Single replacements in an antibody Fv designed against a Parabacteroides protein

The target was a winged helix-turn-helix domain-containing protein from Parabacteroides.

Target sequence (residues cited without a prefix): MLKVLSPKDFKLLYQLSEPLNQPVSREKLFQEIWEGKEAHDSLNNSISRLRKLLERDTTLSIDAVKGVGYILQKKTYSPHRN

Starting Fv (heavy chain H: and light chain L:, each numbered sequentially): VH: QVQLQESGPGLVKPSETLSLTCTVSGFPASNISVHWVRQAPGKGLEWLGVILGSKIPRYNTPFTSRLTISVDTSKNQFSLKLSSVTAADTAVYYCARLGFSDDNHWGQGTLVTVSS VL: EIVLTQSPDFQSVTPKEKVTITCRASQSVSDSLHWYQQKPDQSPKLLIKHASTLQSGIPSRFSGSGSGTDFTLTINSLEAEDAATYYCQQILYPPWTFGQGTKLEIK

A model of the two together, with the target as the first chain:
């Protein structure tokens, strides 16, 4: 819900959504959201809050991409999930 | 070069559903965010909502019960539906690509009049 | 919701004069504020992004300043083509509200 997200959390969701299914670098996220400061703890906390926000939609996930950043993915259901 | 163009009926009767489409050219509609903004005649701009990455709709609070924003990626089109309209919903409706970065592209707008 | 209040609502101006339009936010939006120009029957056109950054293709007579709650759009030597309505918009967080607008007319 828009009213439950902080400004930075909403910006993060927006950045990860455009484009969806493509990694967004930590450098870009720091530049766009934290004015270029390397706010690793704040980013981690914001990612954690977004994961909780999205947890009920099993087709969406935010994954870390080692050495790069984060990706918001839209997944097709696997018939073997159950 | 990104272009957006709104289309839909110019006249809608009160209590019915206003339905508009936004056709995107020069860029795939998949995985982009499209905003809807309206402007009542002689009035200012009002943000209605967004569909983030063509997947995640978010609506301005007064519209959460009446507004649906969706996409048909096969047609490269976004859609807006506003139910239970009144004369207060008479406006020019814009679709737009509004980003935190340099993306700022507006459609030409389409007037929708709500009248009996 | 963040309310943006512009001043003045309307101004009649002489070409070559300096024009100042203000936008006041009900709470801090940092530098997350854009300025738009809208001419009759046209969509809004972005002039200034992030309070002070001139958008590509916009004449240098346009400038923006401010941060927090108080912002200013300046046209340093008004031209006849600048007759339009001007809006501020905050993009800190939704709803991404707009100011009520400032209409400039040429004397």
């Amino acid at each position: 819900m828009l009213k439950v997200l902080s400004p930075k959390d909403f910006k993060l969701l927006y950045q990860l959504s455009e484009p969806l299914n493509q990694p967004v670098s930590r450098e870009k996220l720091f530049q766009e959201i934290w004015e270029g400061k390397e706010a690793h703890d704040s980013l981690n906390n914001s990612i954690s809050r977004l994961r909780k926000l999205l947890e009920r939609d099993t087709t969406l996930s935010i994954d870390a991409v080692k050495g790069v950043g984060y990706i918001l993915q839209k997944k097709t259901y696997s018939p073997h999930r159950n | 070069q990104v272009q957006l163009q709104e289309s839909g009926p110019g006249l809608v009767k009160p209590s019915e559903t206003l339905s508009l489409t936004c056709t995107v050219s020069g860029f795939p509609a998949s995985n982009i965010s499209v905003h809807w903004v309206r402007q009542a005649p002689g009035k200012g701009l009002e943000w209605l909502g967004v569909i983030l990455g063509s997947k995640i709709p978010r609506y301005n609070t007064p519209f959460t019960s009446r507004l649906t924003i969706s996409v048909d990626t096969s047609k490269n089109q976004f859609s807006l539906k506003l139910s239970s309209v009144t004369a207060a919903d008479t406006a020019v409706y814009y679709c737009a690509r509004l980003g935190f970065s340099d993306d700022n592209h507006w459609g030409q707008g389409t007037l929708v009049t709500v009248s009996s | 919701e963040i309310v943006l209040t512009q001043s003045p609502d309307f101004q009649s101006v002489t070409p070559k004069e300096k024009v100042t339009i203000t936008c006041r936010a009900s709470q801090s939006v940092s530098d997350s504020l854009h300025w738009y120009q809208q001419k009759p029957d046209q969509s809004p056109k972005l002039l200034i992004k992030h309070a002070s950054t001139l958008q590509s293709g916009i004449p240098s007579r346009f400038s923006g300043s401010g941060s927090g709650t108080d912002f200013t759009l300046t046209i340093n030597s008004l031209e006849a083509e600048d007759a339009a309505t001007y809006y501020c918009q905050q993009i800190l967080y939704p709803p991404w509200t707009f100011g009520q607008g400032t209409k400039l007319e040429i004397k």

All structures described here, and all gains, losses and neutral effects, were computed rather than measured.

The first mutant changed H:Asn104 to Asp, at a CDR-H3 position with no consistent target contact. It scored about level with the starting Fv, which remained the parent sequence. The aspartate also stayed clear of the target. Elsewhere, the light chain gained hydrogen bonds to Lys11 and Glu32 while H:Phe100 lost its packing against Lys11, with no apparent net benefit.

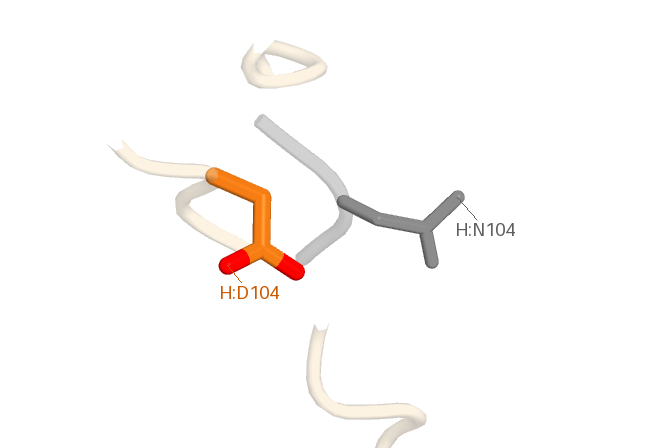
H:Asn104 to Asp, with the old side chain in gray and the new in orange; target residues, blue in close-ups, are too distant to appear here. The close-ups each come from a single predicted structure, whose polar contacts are dashed; only those that persist from model to model count as bonds in the text.

In CDR-H3, H:Arg97 formed a salt bridge with Glu18 in a target loop. Changing H:Arg97 to Leu was predicted to diminish binding. The mutant could not be placed reliably on the target, but leucine cannot pair with a carboxylate, so loss of the salt bridge was a plausible cause. The arginine may also have offset the negative charge of H:Asp103, which lay near Glu18.

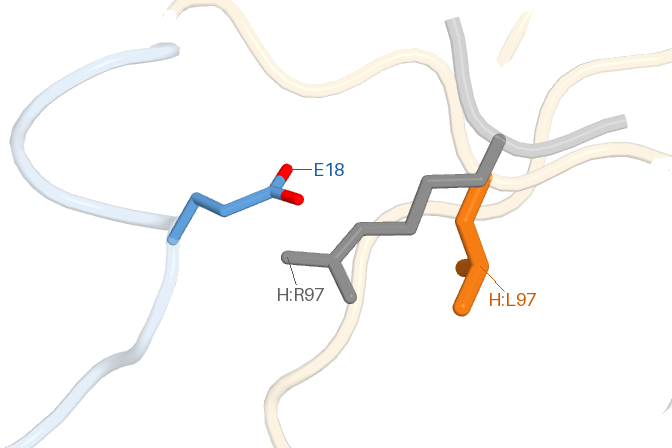
H:Arg97 to Leu, shown with target Glu18.

The replacement of H:Ser54 with Gly altered a CDR-H2 residue that did not steadily touch the target. This mutant was a better predicted binder and became the parent sequence. The contacts did not explain the gain, as glycine added none and L:Trp96 ceased to pack against Tyr14. Glycine permits backbone angles unfavorable to other residues and may have eased strain in the loop.

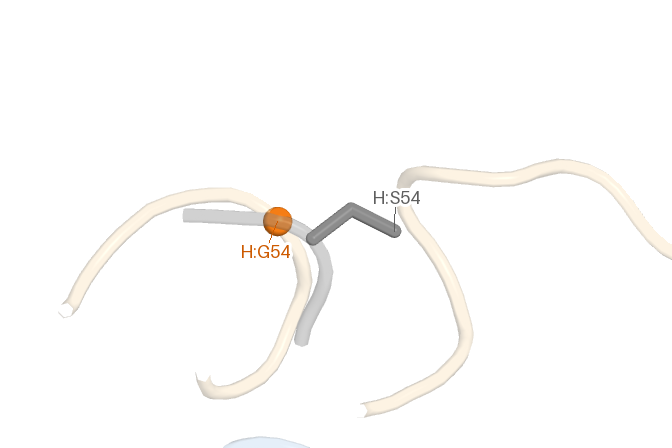
H:Ser54 to Gly, with no target residue near enough to draw.

L:Pro94 of CDR-L3, which rested against Phe10 on a target helix, was next changed to Phe. The mutant scored far below the parent sequence. No dependable model of the complex emerged, though a large, rigid aromatic ring may have been too much for the space beside Phe10.

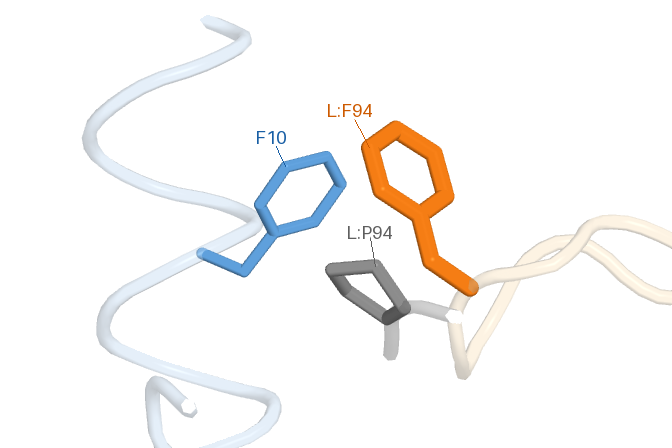
L:Pro94 to Phe, shown with target Phe10.

H:Arg58 to Glu reversed the charge of a CDR-H2 residue that only grazed Leu5 and Phe10. The replacement was predicted to boost binding and was carried forward. The glutamate lightly touched Leu2 and Lys3, H:Ile56 gained packing against Leu2, H:Lys55 traded Leu20 for Leu60, and L:Trp96 returned to Tyr14. An acidic side chain probably suited the positive charge of Lys3 and the nearby amino terminus better than arginine did.

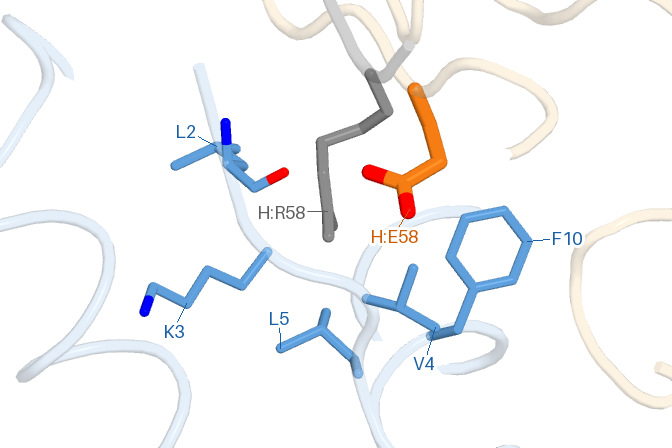
H:Arg58 to Glu, shown with target Leu2, Lys3, Val4, Leu5 and Phe10.

In CDR-H1, H:Asn31 brushed the target from Ser17 through Leu20. Changing it to Met gave a poorer predicted binder. The methionine packed against Leu20 and shared a backbone hydrogen bond with it, and H:Lys55 gained a hydrogen bond to Thr59, but H:Ile56 lost contact with Leu60. Accommodating a long hydrophobic side chain at this edge may have disturbed more useful packing nearby.

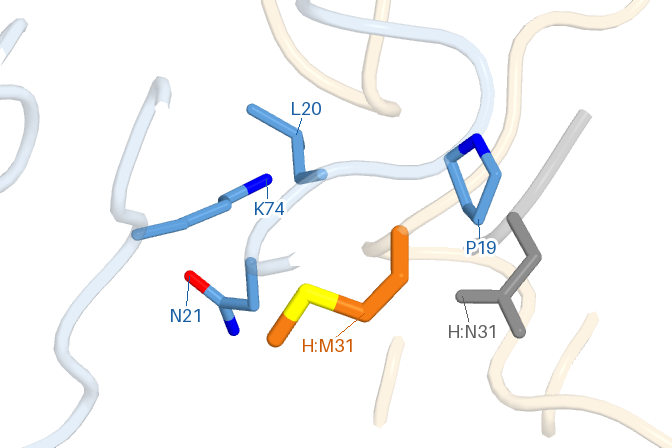
H:Asn31 to Met, shown with target Pro19, Leu20, Asn21 and Lys74.

H:Ser33, also in CDR-H1, lay against Tyr14 and hydrogen-bonded to Glu18 through its own backbone. Its replacement with Asp was predicted to diminish binding greatly. The bound arrangement was left uncertain, but a larger side chain may have crowded this site, and its negative charge could also have repelled Glu18.

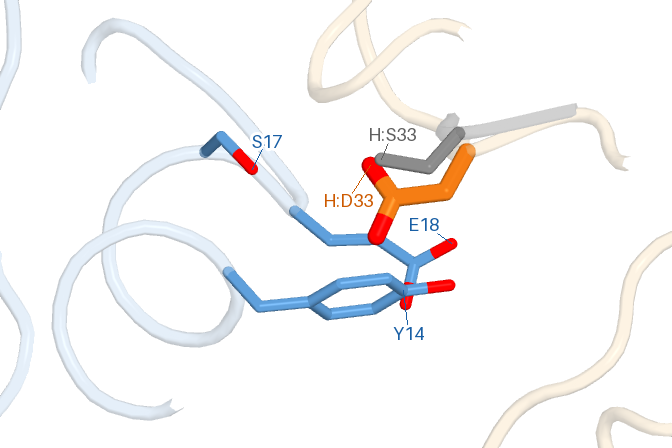
H:Ser33 to Asp, overlaid on the pose of the parent sequence, with target Tyr14, Ser17 and Glu18.

H:Val50 to Trp enlarged a CDR-H2 residue that had no regular target contact. The result was a much poorer predicted binder. Tryptophan reached Leu2, Phe10 and Tyr14, and other residues gained contacts with Gln15, Ser17 and Glu18. However, H:Ser33 came away from Tyr14 and H:Ile56 from Leu13, suggesting that the bulky indole made its contacts at the expense of the existing fit.

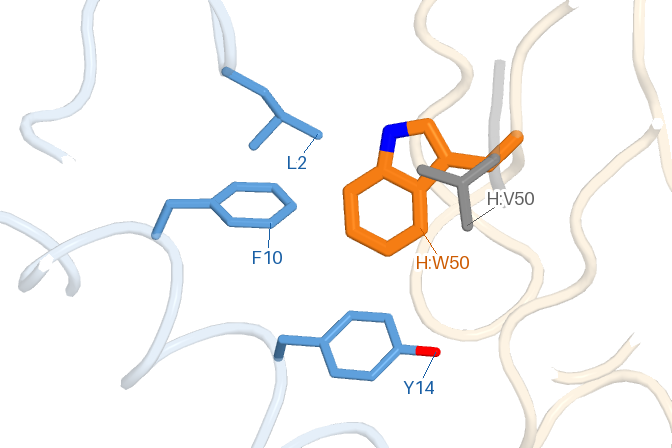
H:Val50 to Trp, shown with target Leu2, Phe10 and Tyr14.

The next mutant changed H:His35 to Ile in CDR-H1, where the histidine both hydrogen-bonded to Tyr14 and packed against it. It scored far below the parent sequence. Isoleucine made no lasting target contact, and the Fv shifted, giving up CDR-H2 packing against Leu13 and Leu60 while H:Phe100 moved from Lys11 to Gln15. The histidine probably helped position Tyr14 through a polar interaction that an aliphatic side chain could not supply.

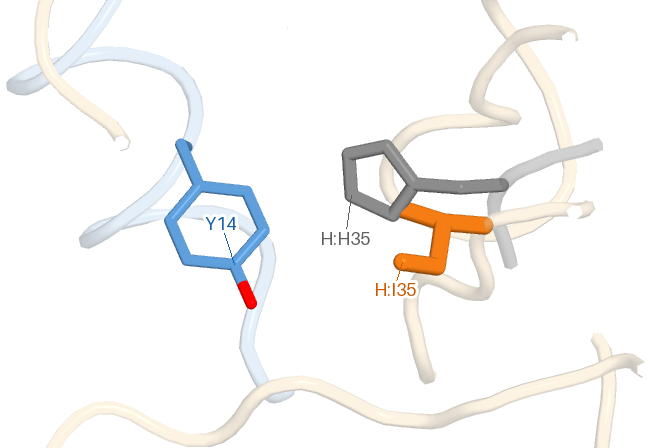
H:His35 to Ile, shown with target Tyr14.

H:Asn31, with its glancing contacts from Ser17 through Leu20, was then changed to Ser. Predicted binding was essentially unaltered, and the asparagine was kept. Serine settled against Pro19. Together with the methionine mutant, this suggested that a small polar residue sufficed here.

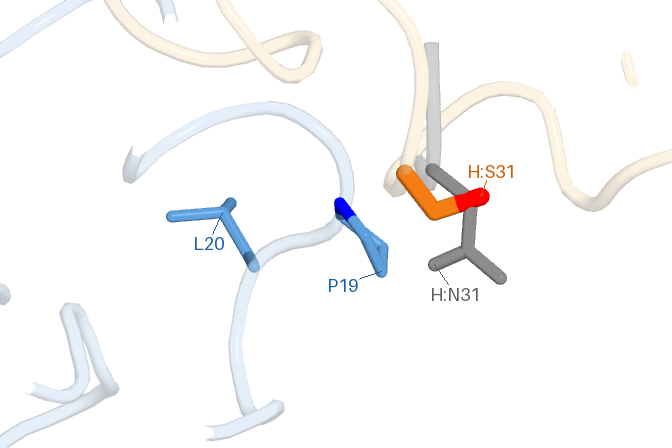
H:Asn31 to Ser, shown with target Pro19 and Leu20.

L:Pro94 to Leu revisited the CDR-L3 position that contacted Phe10. This replacement was predicted to boost binding greatly, and the mutant became the parent sequence. Leucine retained Phe10 and extended to Leu2 and Lys3. In addition, H:Glu58 gained hydrogen bonds to the backbone of Met1 and Lys3, and H:Lys55 recovered Leu20, although L:Trp96 lost Tyr14. The branched aliphatic side chain apparently filled space that proline left open and may have steadied the target's amino terminus against H:Glu58.

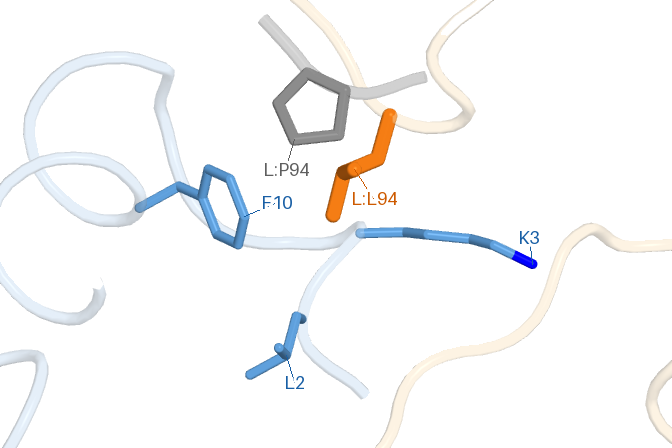
L:Pro94 to Leu, shown with target Leu2, Lys3 and Phe10.

The newly introduced L:Leu94, nestled among Leu2, Lys3 and Phe10, was in turn changed to Phe. The mutant was a far poorer predicted binder and, like the earlier one with phenylalanine here, yielded no trustworthy complex. Hydrophobicity alone therefore seemed insufficient, with the site accepting the shape of leucine but not a larger, flat ring.

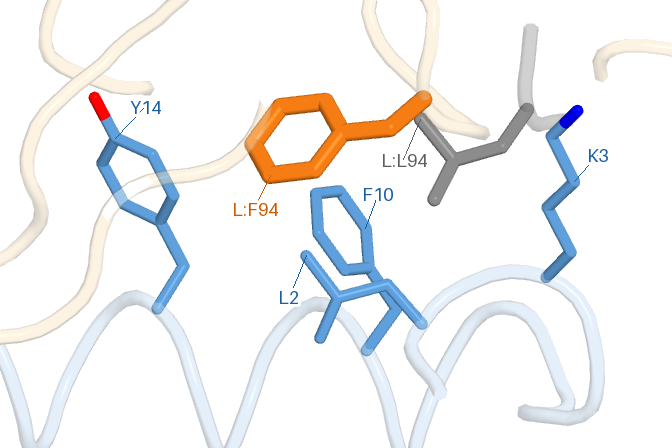
L:Leu94 to Phe, shown with target Leu2, Lys3, Phe10 and Tyr14.

H:Gly53 to Ala added a methyl group where CDR-H2 skimmed Ser17 and Leu20. The mutant scored below the parent sequence. Alanine packed against Leu20, but H:Lys55 lost that contact, H:Asn31 parted from Pro19, and the hydrogen bond from H:Ser33 to Ser17 disappeared. Even one added carbon may have held this stretch of the target away from the heavy chain.

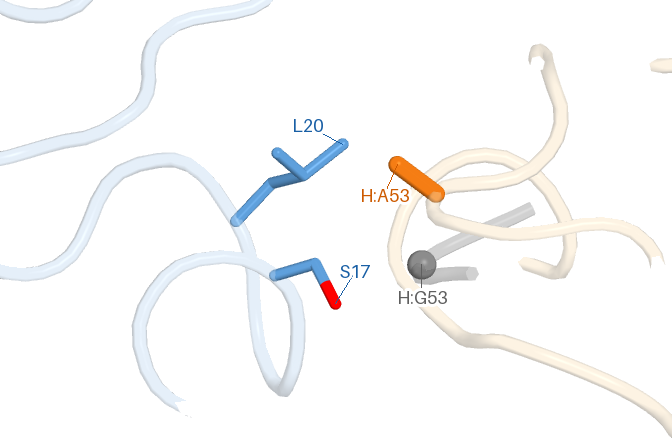
H:Gly53 to Ala, shown with target Ser17 and Leu20.

By this stage, H:Ser33 packed against Tyr14 and Glu18, hydrogen-bonded to Ser17 and retained its backbone bond to Glu18. Changing it to Arg was predicted to diminish binding sharply. Arginine nevertheless formed a salt bridge with Glu18 and a hydrogen bond to the Tyr14 backbone, and neighboring residues added packing against both. Contacts with Leu13, Pro19 and Leu20 were lost, so making room for the long side chain probably cost more than charge pairing returned.

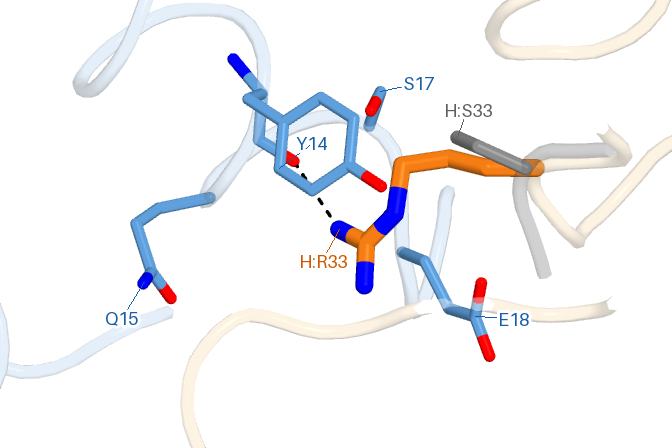
H:Ser33 to Arg, shown with target Tyr14, Gln15, Ser17 and Glu18.

H:Leu52 to Val shortened a CDR-H2 side chain seated on the hydrophobic patch of Leu2, Phe10, Leu13 and Tyr14. This produced a poorer predicted binder. Valine no longer reached Leu13, and H:Ser33 lost its hydrogen bond to Ser17 and its packing against Glu18. The extra length of leucine appeared necessary to span the patch.

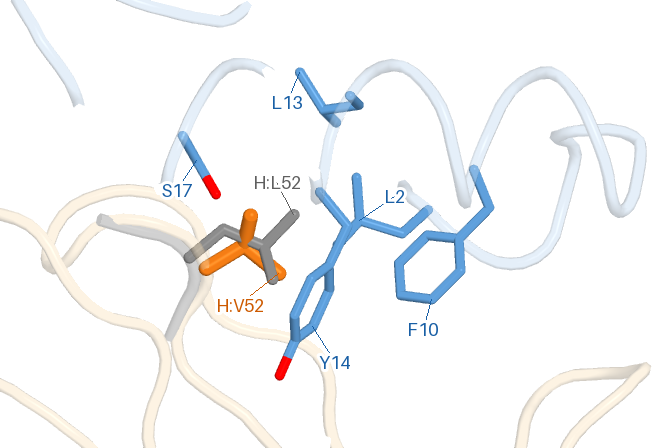
H:Leu52 to Val, shown with target Leu2, Phe10, Leu13, Tyr14 and Ser17.

H:Lys55 of CDR-H2, lying against Leu20 and the strand residue Leu60, was changed to Arg. The predicted effect was neutral, and lysine was retained. Arginine touched the same two leucines, suggesting that the aliphatic stem common to both residues mattered more than the form of the charged tip.

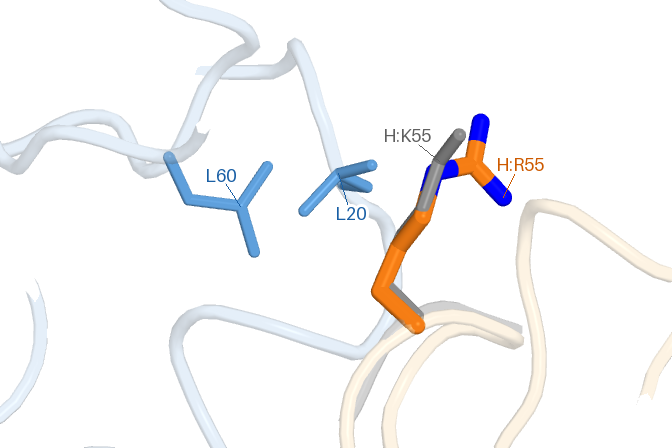
H:Lys55 to Arg, shown with target Leu20 and Leu60.

H:Ser33 to Glu again altered the CDR-H1 residue that engaged Tyr14, Ser17 and Glu18. The mutant scored far below the parent sequence, and its position on the target could not be modelled with confidence. Repulsion from Glu18 may have contributed, but because Asp, Arg and Glu all fared badly, limited space was the likelier common cause.

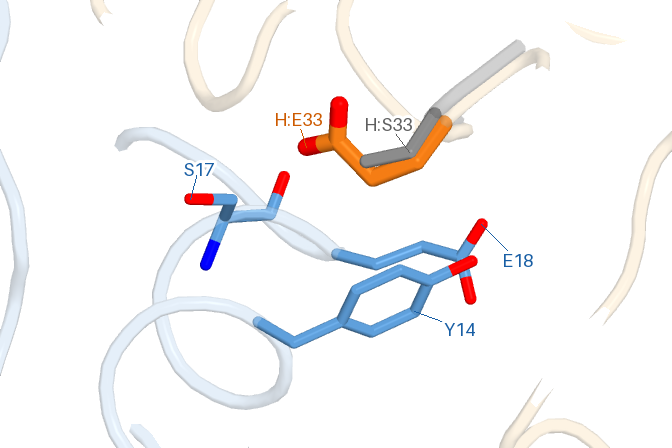
H:Ser33 to Glu, shown with target Tyr14, Ser17 and Glu18.

The best design overall combined H:Ser54 to Gly, H:Arg58 to Glu and L:Pro94 to Leu. It was a far better predicted binder than the starting Fv, and its interface was modelled with confidence.

Final Fv: VH: QVQLQESGPGLVKPSETLSLTCTVSGFPASNISVHWVRQAPGKGLEWLGVILGGKIPEYNTPFTSRLTISVDTSKNQFSLKLSSVTAADTAVYYCARLGFSDDNHWGQGTLVTVSS VL: EIVLTQSPDFQSVTPKEKVTITCRASQSVSDSLHWYQQKPDQSPKLLIKHASTLQSGIPSRFSGSGSGTDFTLTINSLEAEDAATYYCQQILYLPWTFGQGTKLEIK

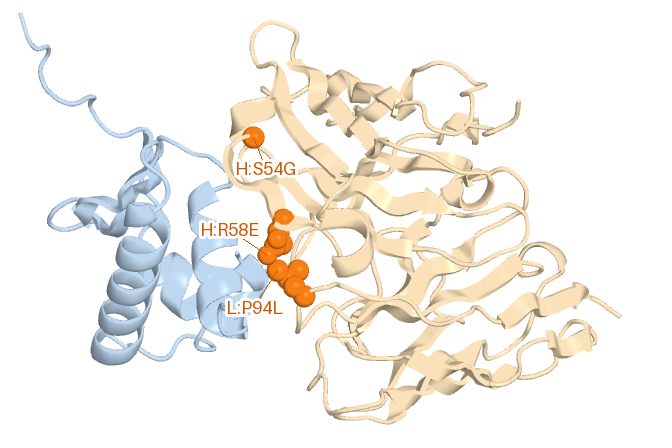
The final complex, with the target in pale blue, the Fv in pale orange and the side chains that differ from the start as orange spheres.

Taken together, the predictions favored covering the target's helical face with hydrophobic side chains of matched size. H:Leu52 spanned Leu2, Phe10, Leu13 and Tyr14, and L:Leu94 fitted among Leu2, Lys3 and Phe10. H:Ile56, H:Phe100 and L:Trp96 added packing, although they were never varied. The preferred polar partners were H:His35 for Tyr14, H:Arg97 for Glu18, the compact H:Ser33 for Ser17 and Glu18, and the acidic H:Glu58 for the backbone of Met1 through Lys3. Glycine was favored at H:53 and H:54, whereas H:31 accepted Asn or Ser and H:55 accepted Lys or Arg.

The predictions disfavored the aromatic replacements at H:50 and L:94, larger charged residues at H:33, added bulk at H:31 or H:53, a shorter side chain at H:52, and aliphatic substitutes for H:His35 or H:Arg97. Several enlarged side chains gained contacts yet diminished predicted binding, so new contacts were best judged alongside the neighboring ones they displaced.